User: What surface does this 63-residue minibinder cover on the bacterial peptidoglycan-associated protein?

Target: MTTTSEKDRLAREQALIDESARQEKFRREEEGRLAGVSERTGADTRISQRAFMSEDVYFSYDSAALSSNAQDALRRKAEWMQNHPNVSVIIEGHCDERGTNAYNMALGDRRAESAKAFLVNLGIPRSRMTTISYGEESPAVPSHNESAWARNRRAHFVTE

Starting binder: MSRLEIRAIIRFFKKKTGGKFYIRDPEDRFREELKRLFPDASEEDVREALRELRRYIERLRSQ

Structure prediction before any mutation:
């Protein structure tokens, strides 16, 4: 019935999210390999900081719920932040283009706040994090297809 | 507003304008976006954020 068709759609959406995460993981690993035998000081910190910012946390359509993969990404974020206690972050919430601007501004805020709340529960002080929503206004991929939309449903982290 | 929040709204505004806000009257538009994104910002918060925006615009004009 309609439940089976909905399950198929959700599975395809999750597969696109997983593919995006794999592509970002490969890019981060390539960045680390290119920086391989560099000094274990300031250069390593700058490279690890850029890898931190390049790993986005992804969301399903019309949702701010944290999937298992999103939670794993946030545990990696928390570990990094605990090892770099003087760094603060801006958590930027984003949506794909479907829906009104006002709706997506609110959804982006909920996504960024969900990520922040999870990190607070892992022990990251609230004062090290702030949220801001971009709604649909700053897509990672501006195309009008499911692959692009999966890339746009994200929380992006900027170190400060 | 915290300094982190001020940095966040300025980063947002740079992206929204493509970094070319020195040609128009950007302060009124910045105030509108700041109030939309941080509705509990006080007027003192707004003044502080505007000071930071002005510093950024002045650096762009001096380039």

Expert: It covers a face made mostly of strands, where the target's hydrophobic Ile90, Ile132 and Tyr134 lie among the acidic Glu92, Glu137 and Glu160. The binder's first helix makes most of the contacts, with help from the second. Every structure and binding outcome here is computed rather than measured.

User: Is a binder with Leu4 to Glu and Phe12 to Ala worse than the starting design?

Expert: Yes, predicted binding is far worse, so the starting design stays. In the first helix, Leu4 rests against target Ser88, Val89 and Met129, and Phe12 against Ile132 and Tyr134. The variant has no reliable pose. Either the new charge or the missing ring could spoil the packing.

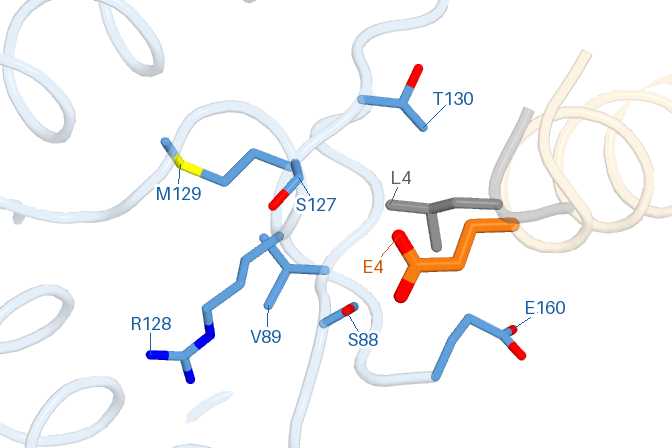
Leu4 to Glu overlaid on the earlier pose, with the old side chain gray, the new one orange, and target residues including Ser88, Val89 and Met129 blue. These views use one predicted model apiece and draw its polar contacts as dashes; the text goes by what most predictions agree on, which may be fewer bonds.

User: Do Glu5 to Arg and Arg36 to Phe make binding tighter or looser?

Expert: Looser, by prediction. Glu5 only grazes target Thr130, while Arg5 hydrogen bonds to it and to the Thr131 backbone. However, second-helix position 36 and binder Lys16 both lose salt bridges to target Glu137, and packing against Ile132 thins. Those losses probably outweigh the gains.

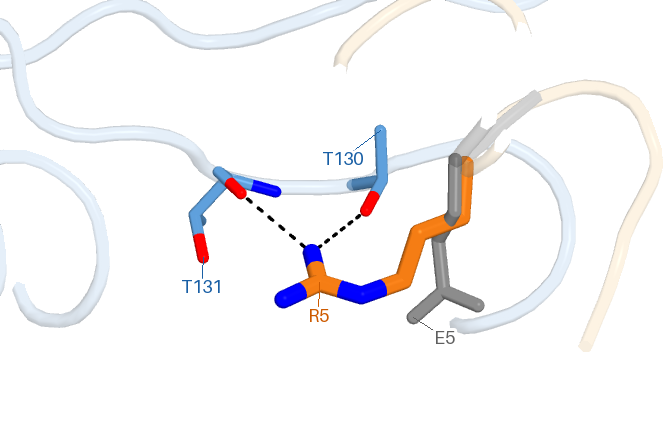
Glu5 to Arg beside target Thr130 and Thr131.

User: Should Phe12 to Tyr with Tyr56 to Ala be avoided?

Expert: No, the pair improves predicted binding and gives the best design so far. Tyr12 keeps its ring against target Ile132 and Tyr134 and adds a hydrogen bond to Glu137. That is the likelier cause, since third-helix position 56 makes no lasting contact, though the mutations come together.

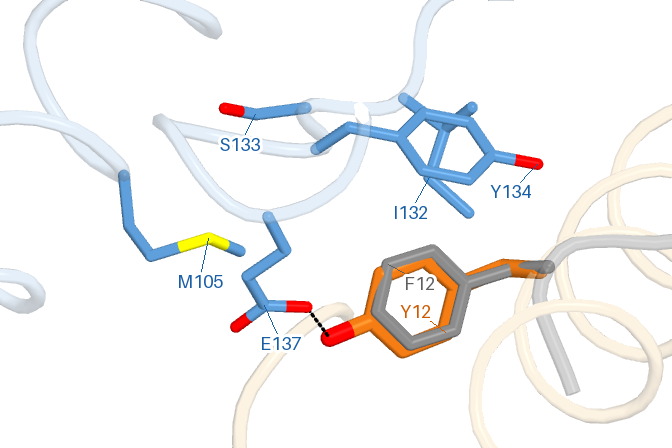
Phe12 to Tyr with target Ile132, Tyr134 and Glu137.

User: Give me a call on adding Leu37 to Trp: keep, cut or indifferent?

Expert: Cut; modelled binding worsens. Leu37, in the second helix, touches target Ile132, and Trp also reaches Met105 and Ser133. Yet binder Ala8 loses Ile132 and Tyr12 loses its hydrogen bond, suggesting that the bulky ring unsettles the first helix.

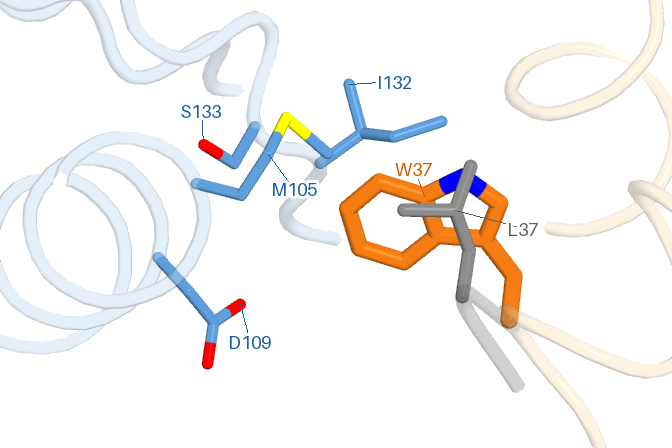
Leu37 to Trp near target Met105, Ile132 and Ser133.

User: Do Glu5 to Ile and Arg11 to Ala make binding worse?

Expert: Yes, far worse in the prediction, with no dependable placement. Arg11, in the first helix, forms a salt bridge with target Glu92 and leans on Val158, which alanine is probably too short to reach. Glu5 hardly engages the target, but its replacement may share the blame.

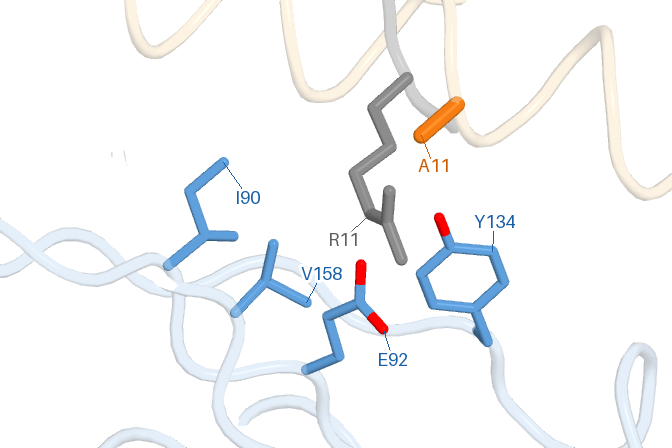
Arg11 to Ala overlaid on the earlier pose, near target Glu92 and Val158.

User: Tighter or looser with Tyr12 to Phe and Leu37 to His?

Expert: Neither; predicted affinity roughly matches the best design so far, which stays. Phe12 loses the hydrogen bond to target Glu137 but makes a backbone one to Tyr134. His37 retains target Ile132, adds Met105 and hydrogen bonds to the Ser133 backbone. Gains and losses may cancel.

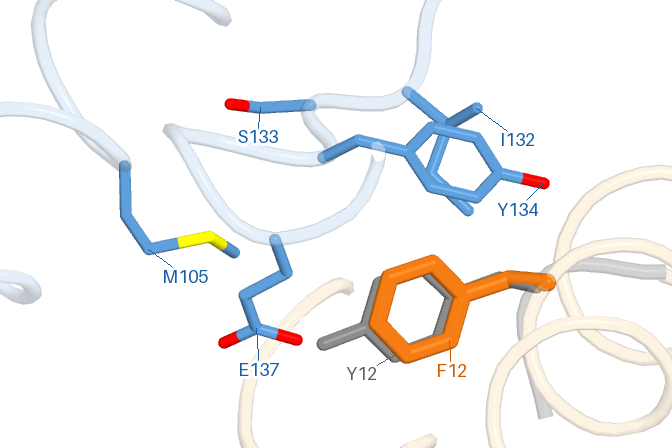
Tyr12 to Phe with target Ile132, Tyr134 and Glu137.

User: Should I avoid Leu4 to Tyr?

Expert: Yes, predicted binding drops sharply. The binder adopts a different pose, with position 4 against target Glu39 instead of the patch around Ser88 and Met129. That patch probably cannot accommodate the larger ring.

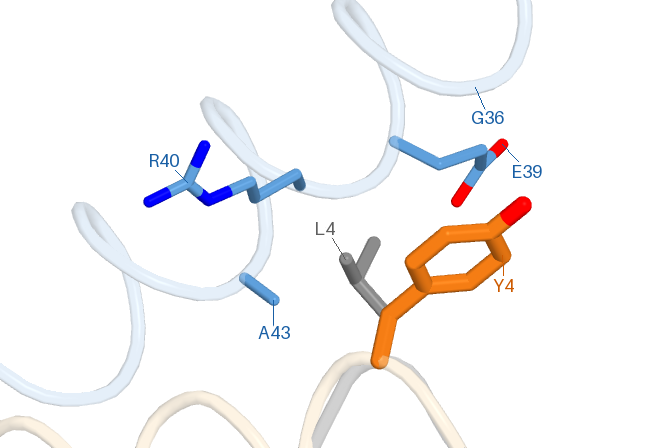
Leu4 to Tyr near target Glu39 and Arg40, with the old binder overlaid on the new pose.

User: Keep, cut or indifferent on Lys15 to Tyr?

Expert: Cut; computed binding is much worse, and no trustworthy pose emerges. Lys15, in the first helix, lies against target Tyr134. A flexible, positive side chain may suit that ring and its acidic surroundings better than a rigid aromatic one.

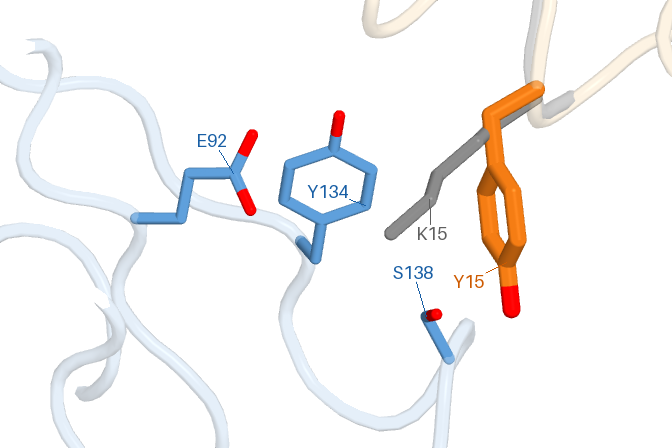
Lys15 to Tyr overlaid on the earlier pose, near target Glu92, Tyr134 and Ser138.

User: Is the design with Leu4 to Asn and Arg7 to Lys a worse binder?

Expert: Yes, it is predicted to be far worse and cannot be placed reliably. Arg7, in the first helix, forms a salt bridge with target Glu160. Lysine preserves that charge, whereas asparagine makes Leu4's packing site polar, so I suspect position 4 without clearing position 7.

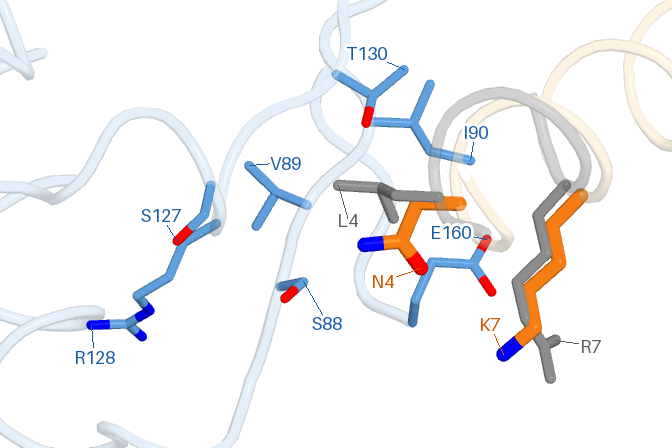
Leu4 to Asn and Arg7 to Lys with target Ser88, Thr130 and Glu160.

User: Does Arg11 to Ile tighten or loosen binding?

Expert: Neither; expected affinity is about level, and Arg11 stays. Isoleucine gives up the salt bridge to target Glu92 and only brushes Val158 and its neighbours. Meanwhile, binder Leu4 gains contact with target Ile90, and binder Arg36 pairs with Glu137, which may compensate.

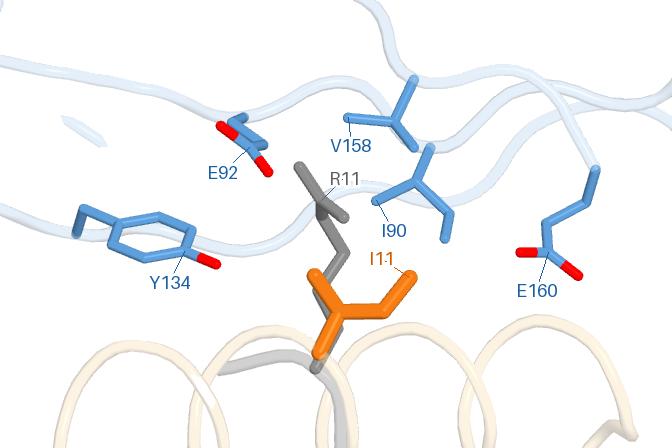
Arg11 to Ile among target Ile90, Glu92 and Val158.

User: Are Glu5 to Ala and Ala8 to His a pair to avoid?

Expert: Yes, modelled binding falls steeply. Ala8, in the first helix, sits against target Ile90 and Ile132. His8 hydrogen bonds to target Glu92 and Tyr134, but the pose shifts, costing binder Leu4 some contacts and Arg11 its salt bridge. Position 5 stays marginal, so crowding at 8 seems the likelier cause.

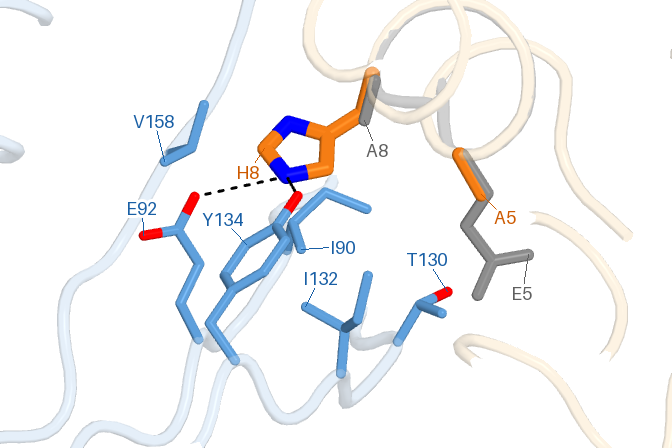
Ala8 to His and Glu5 to Ala near target Ile90, Glu92 and Tyr134, with the old binder overlaid on the new pose.

User: What is your call on Leu37 to His alone?

Expert: Keep; predicted binding improves, making this the best design so far. Histidine holds leucine's contact with target Ile132 and adds Met105 packing and a hydrogen bond to the Ser133 backbone. Binder Tyr12 and Arg36 also gain contacts with target Glu137. The same mutation gives no net gain alongside Phe12, which suggests that Tyr12's hydroxyl matters.

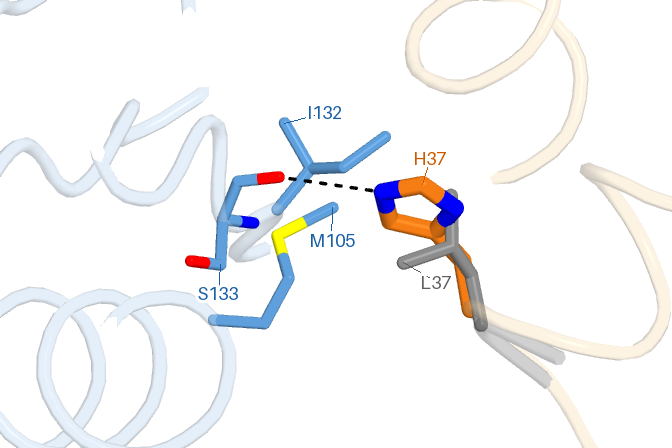
Leu37 to His with target Met105, Ile132 and Ser133.

User: Does Ile9 to Leu make that design worse?

Expert: No, it is predicted to be equivalent, and Ile9 stays. Both side chains reach from the first helix to target Ile132, which apparently accepts either hydrophobic shape.

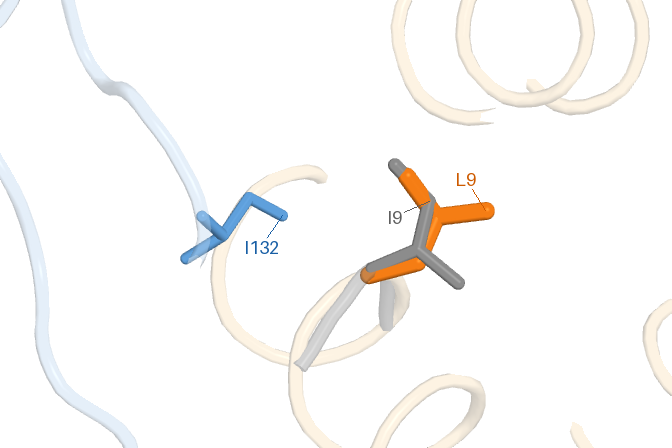
Ile9 to Leu beside target Ile132, with the old binder overlaid on the new pose.

User: Is the Ser2 to Thr design tighter or looser?

Expert: Looser, according to the prediction. Neither residue makes steady target contact from this loop position, so the contacts do not explain the loss.

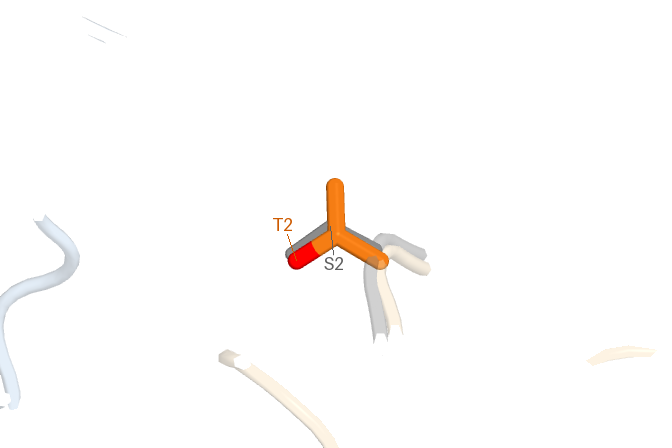
Ser2 to Thr, with no target residue close enough to draw.

User: Should Arg7 to Lys with Ala8 to Leu be avoided?

Expert: Yes, expected binding drops greatly, leaving no convincing pose. Arg7 only skims target Ile90 and Glu160 in the best design so far, while Ala8 nestles against Ile90 and Ile132. Leucine may be too large there, though its effect is not isolated.

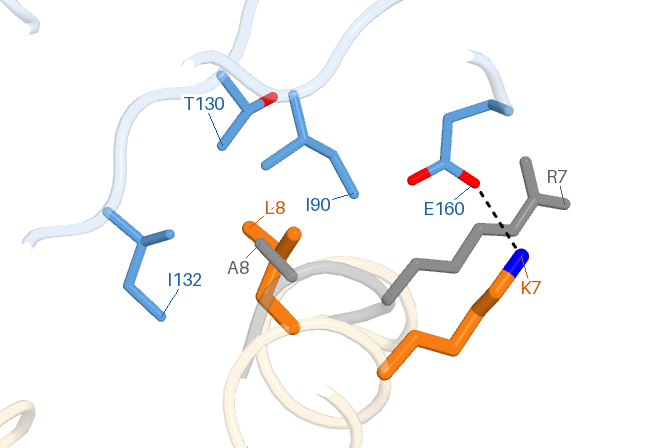
Ala8 to Leu and Arg7 to Lys with target Ile90, Ile132 and Glu160.

User: Keep, cut or indifferent for Arg61 to Leu?

Expert: Indifferent; computed binding is flat, and Arg61 stays. This third-helix position has no lasting target contact with either side chain.

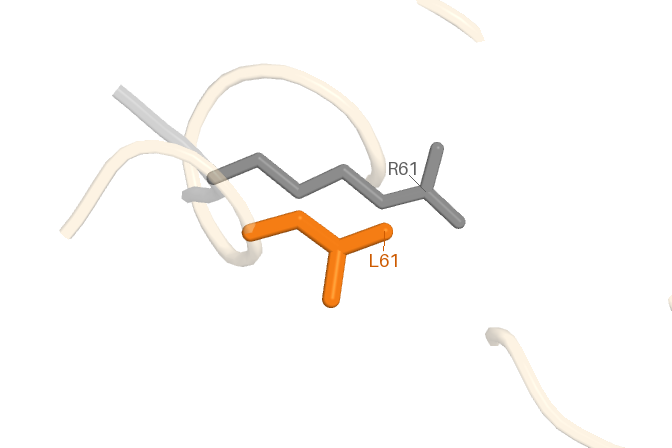
Arg61 to Leu, with no target residue within drawing range.

User: Is binding worse with Leu4 to Ile and Phe38 to Leu?

Expert: Yes, far worse by prediction. Ile4 trades target Met129 for Val89 and Ile90, and binder loop position 38 loses its faint touch on target Thr131. Isoleucine's branching near the backbone may fit poorly, but these modest contact changes hardly explain so large a drop.

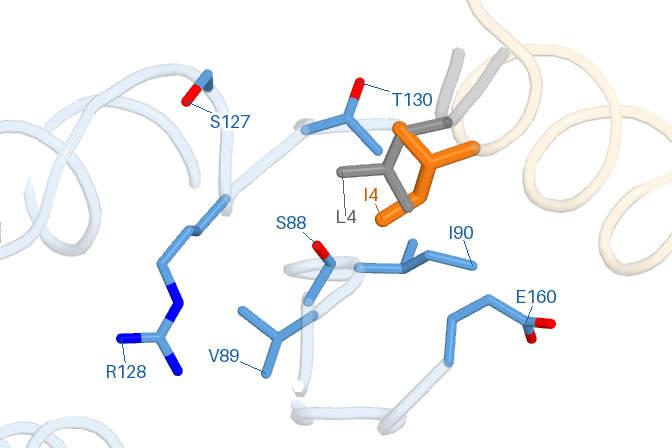
Leu4 to Ile among target Ser88, Val89, Ile90 and Thr130.

User: Tighter or looser with Arg7 to Lys and Arg31 to Val?

Expert: Much looser in the model, with no settled pose. Arg7 touches the target only lightly, and second-helix Arg31 has no steady contact, so the interface offers little explanation. Lysine's shorter reach or valine's weak helix preference could contribute.

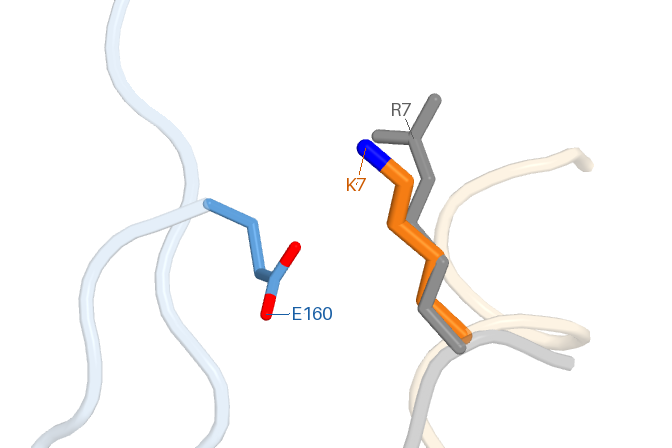
Arg7 to Lys overlaid on the earlier pose, beside target Glu160.

User: Should Asp28 to Glu be avoided?

Expert: Not necessarily; it is predicted to be neutral, though it is not carried forward. It preserves the charge at a second-helix position where neither residue steadily meets the target.

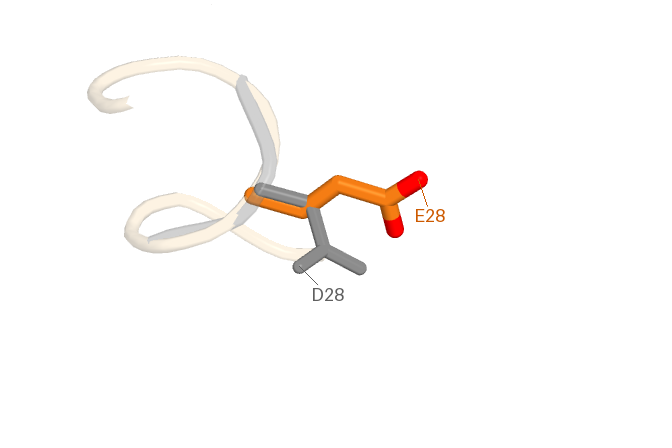
Asp28 to Glu, with no target residue near enough to show.

User: Which design comes out best overall?

Expert: The one carrying Phe12 to Tyr, Leu37 to His and Tyr56 to Ala. Its predicted binding is far better than the starting design's, and its interface is modelled with confidence.

Final binder: MSRLEIRAIIRYFKKKTGGKFYIRDPEDRFREELKRHFPDASEEDVREALRELRRAIERLRSQ

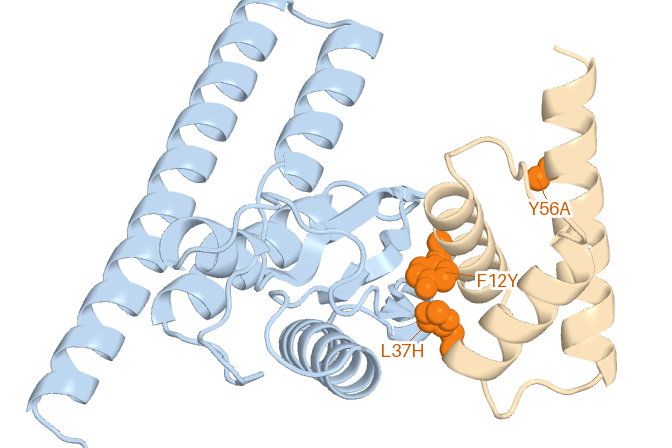
The whole final complex, with the target pale blue, the binder pale orange and the side chains that differ from the start as orange spheres.

User: What does this target want from a binder?

Expert: The predictions favor a first helix that fits closely against the strands. That means Leu4 by target Ser88 and Met129, a small Ala8 over Ile90 and Ile132, Ile or Leu at binder position 9, and Lys15 against target Tyr134. They also favor side chains that add a hydrogen bond while preserving packing: Tyr12 to target Glu137, and His37 to the target's Ser133 backbone. Binder Lys16 and Arg36 supply positive partners for Glu137, while Arg11's salt bridge appears dispensable when isoleucine takes its place.

They disfavor tyrosine at binder positions 4 and 15, tryptophan at 37 and, for unclear reasons, threonine at 2. Other replacements of Leu4, larger residues at 8, alanine at 11 or 12, phenylalanine at 36 and lysine at 7 also look risky, but that evidence comes only from paired mutations.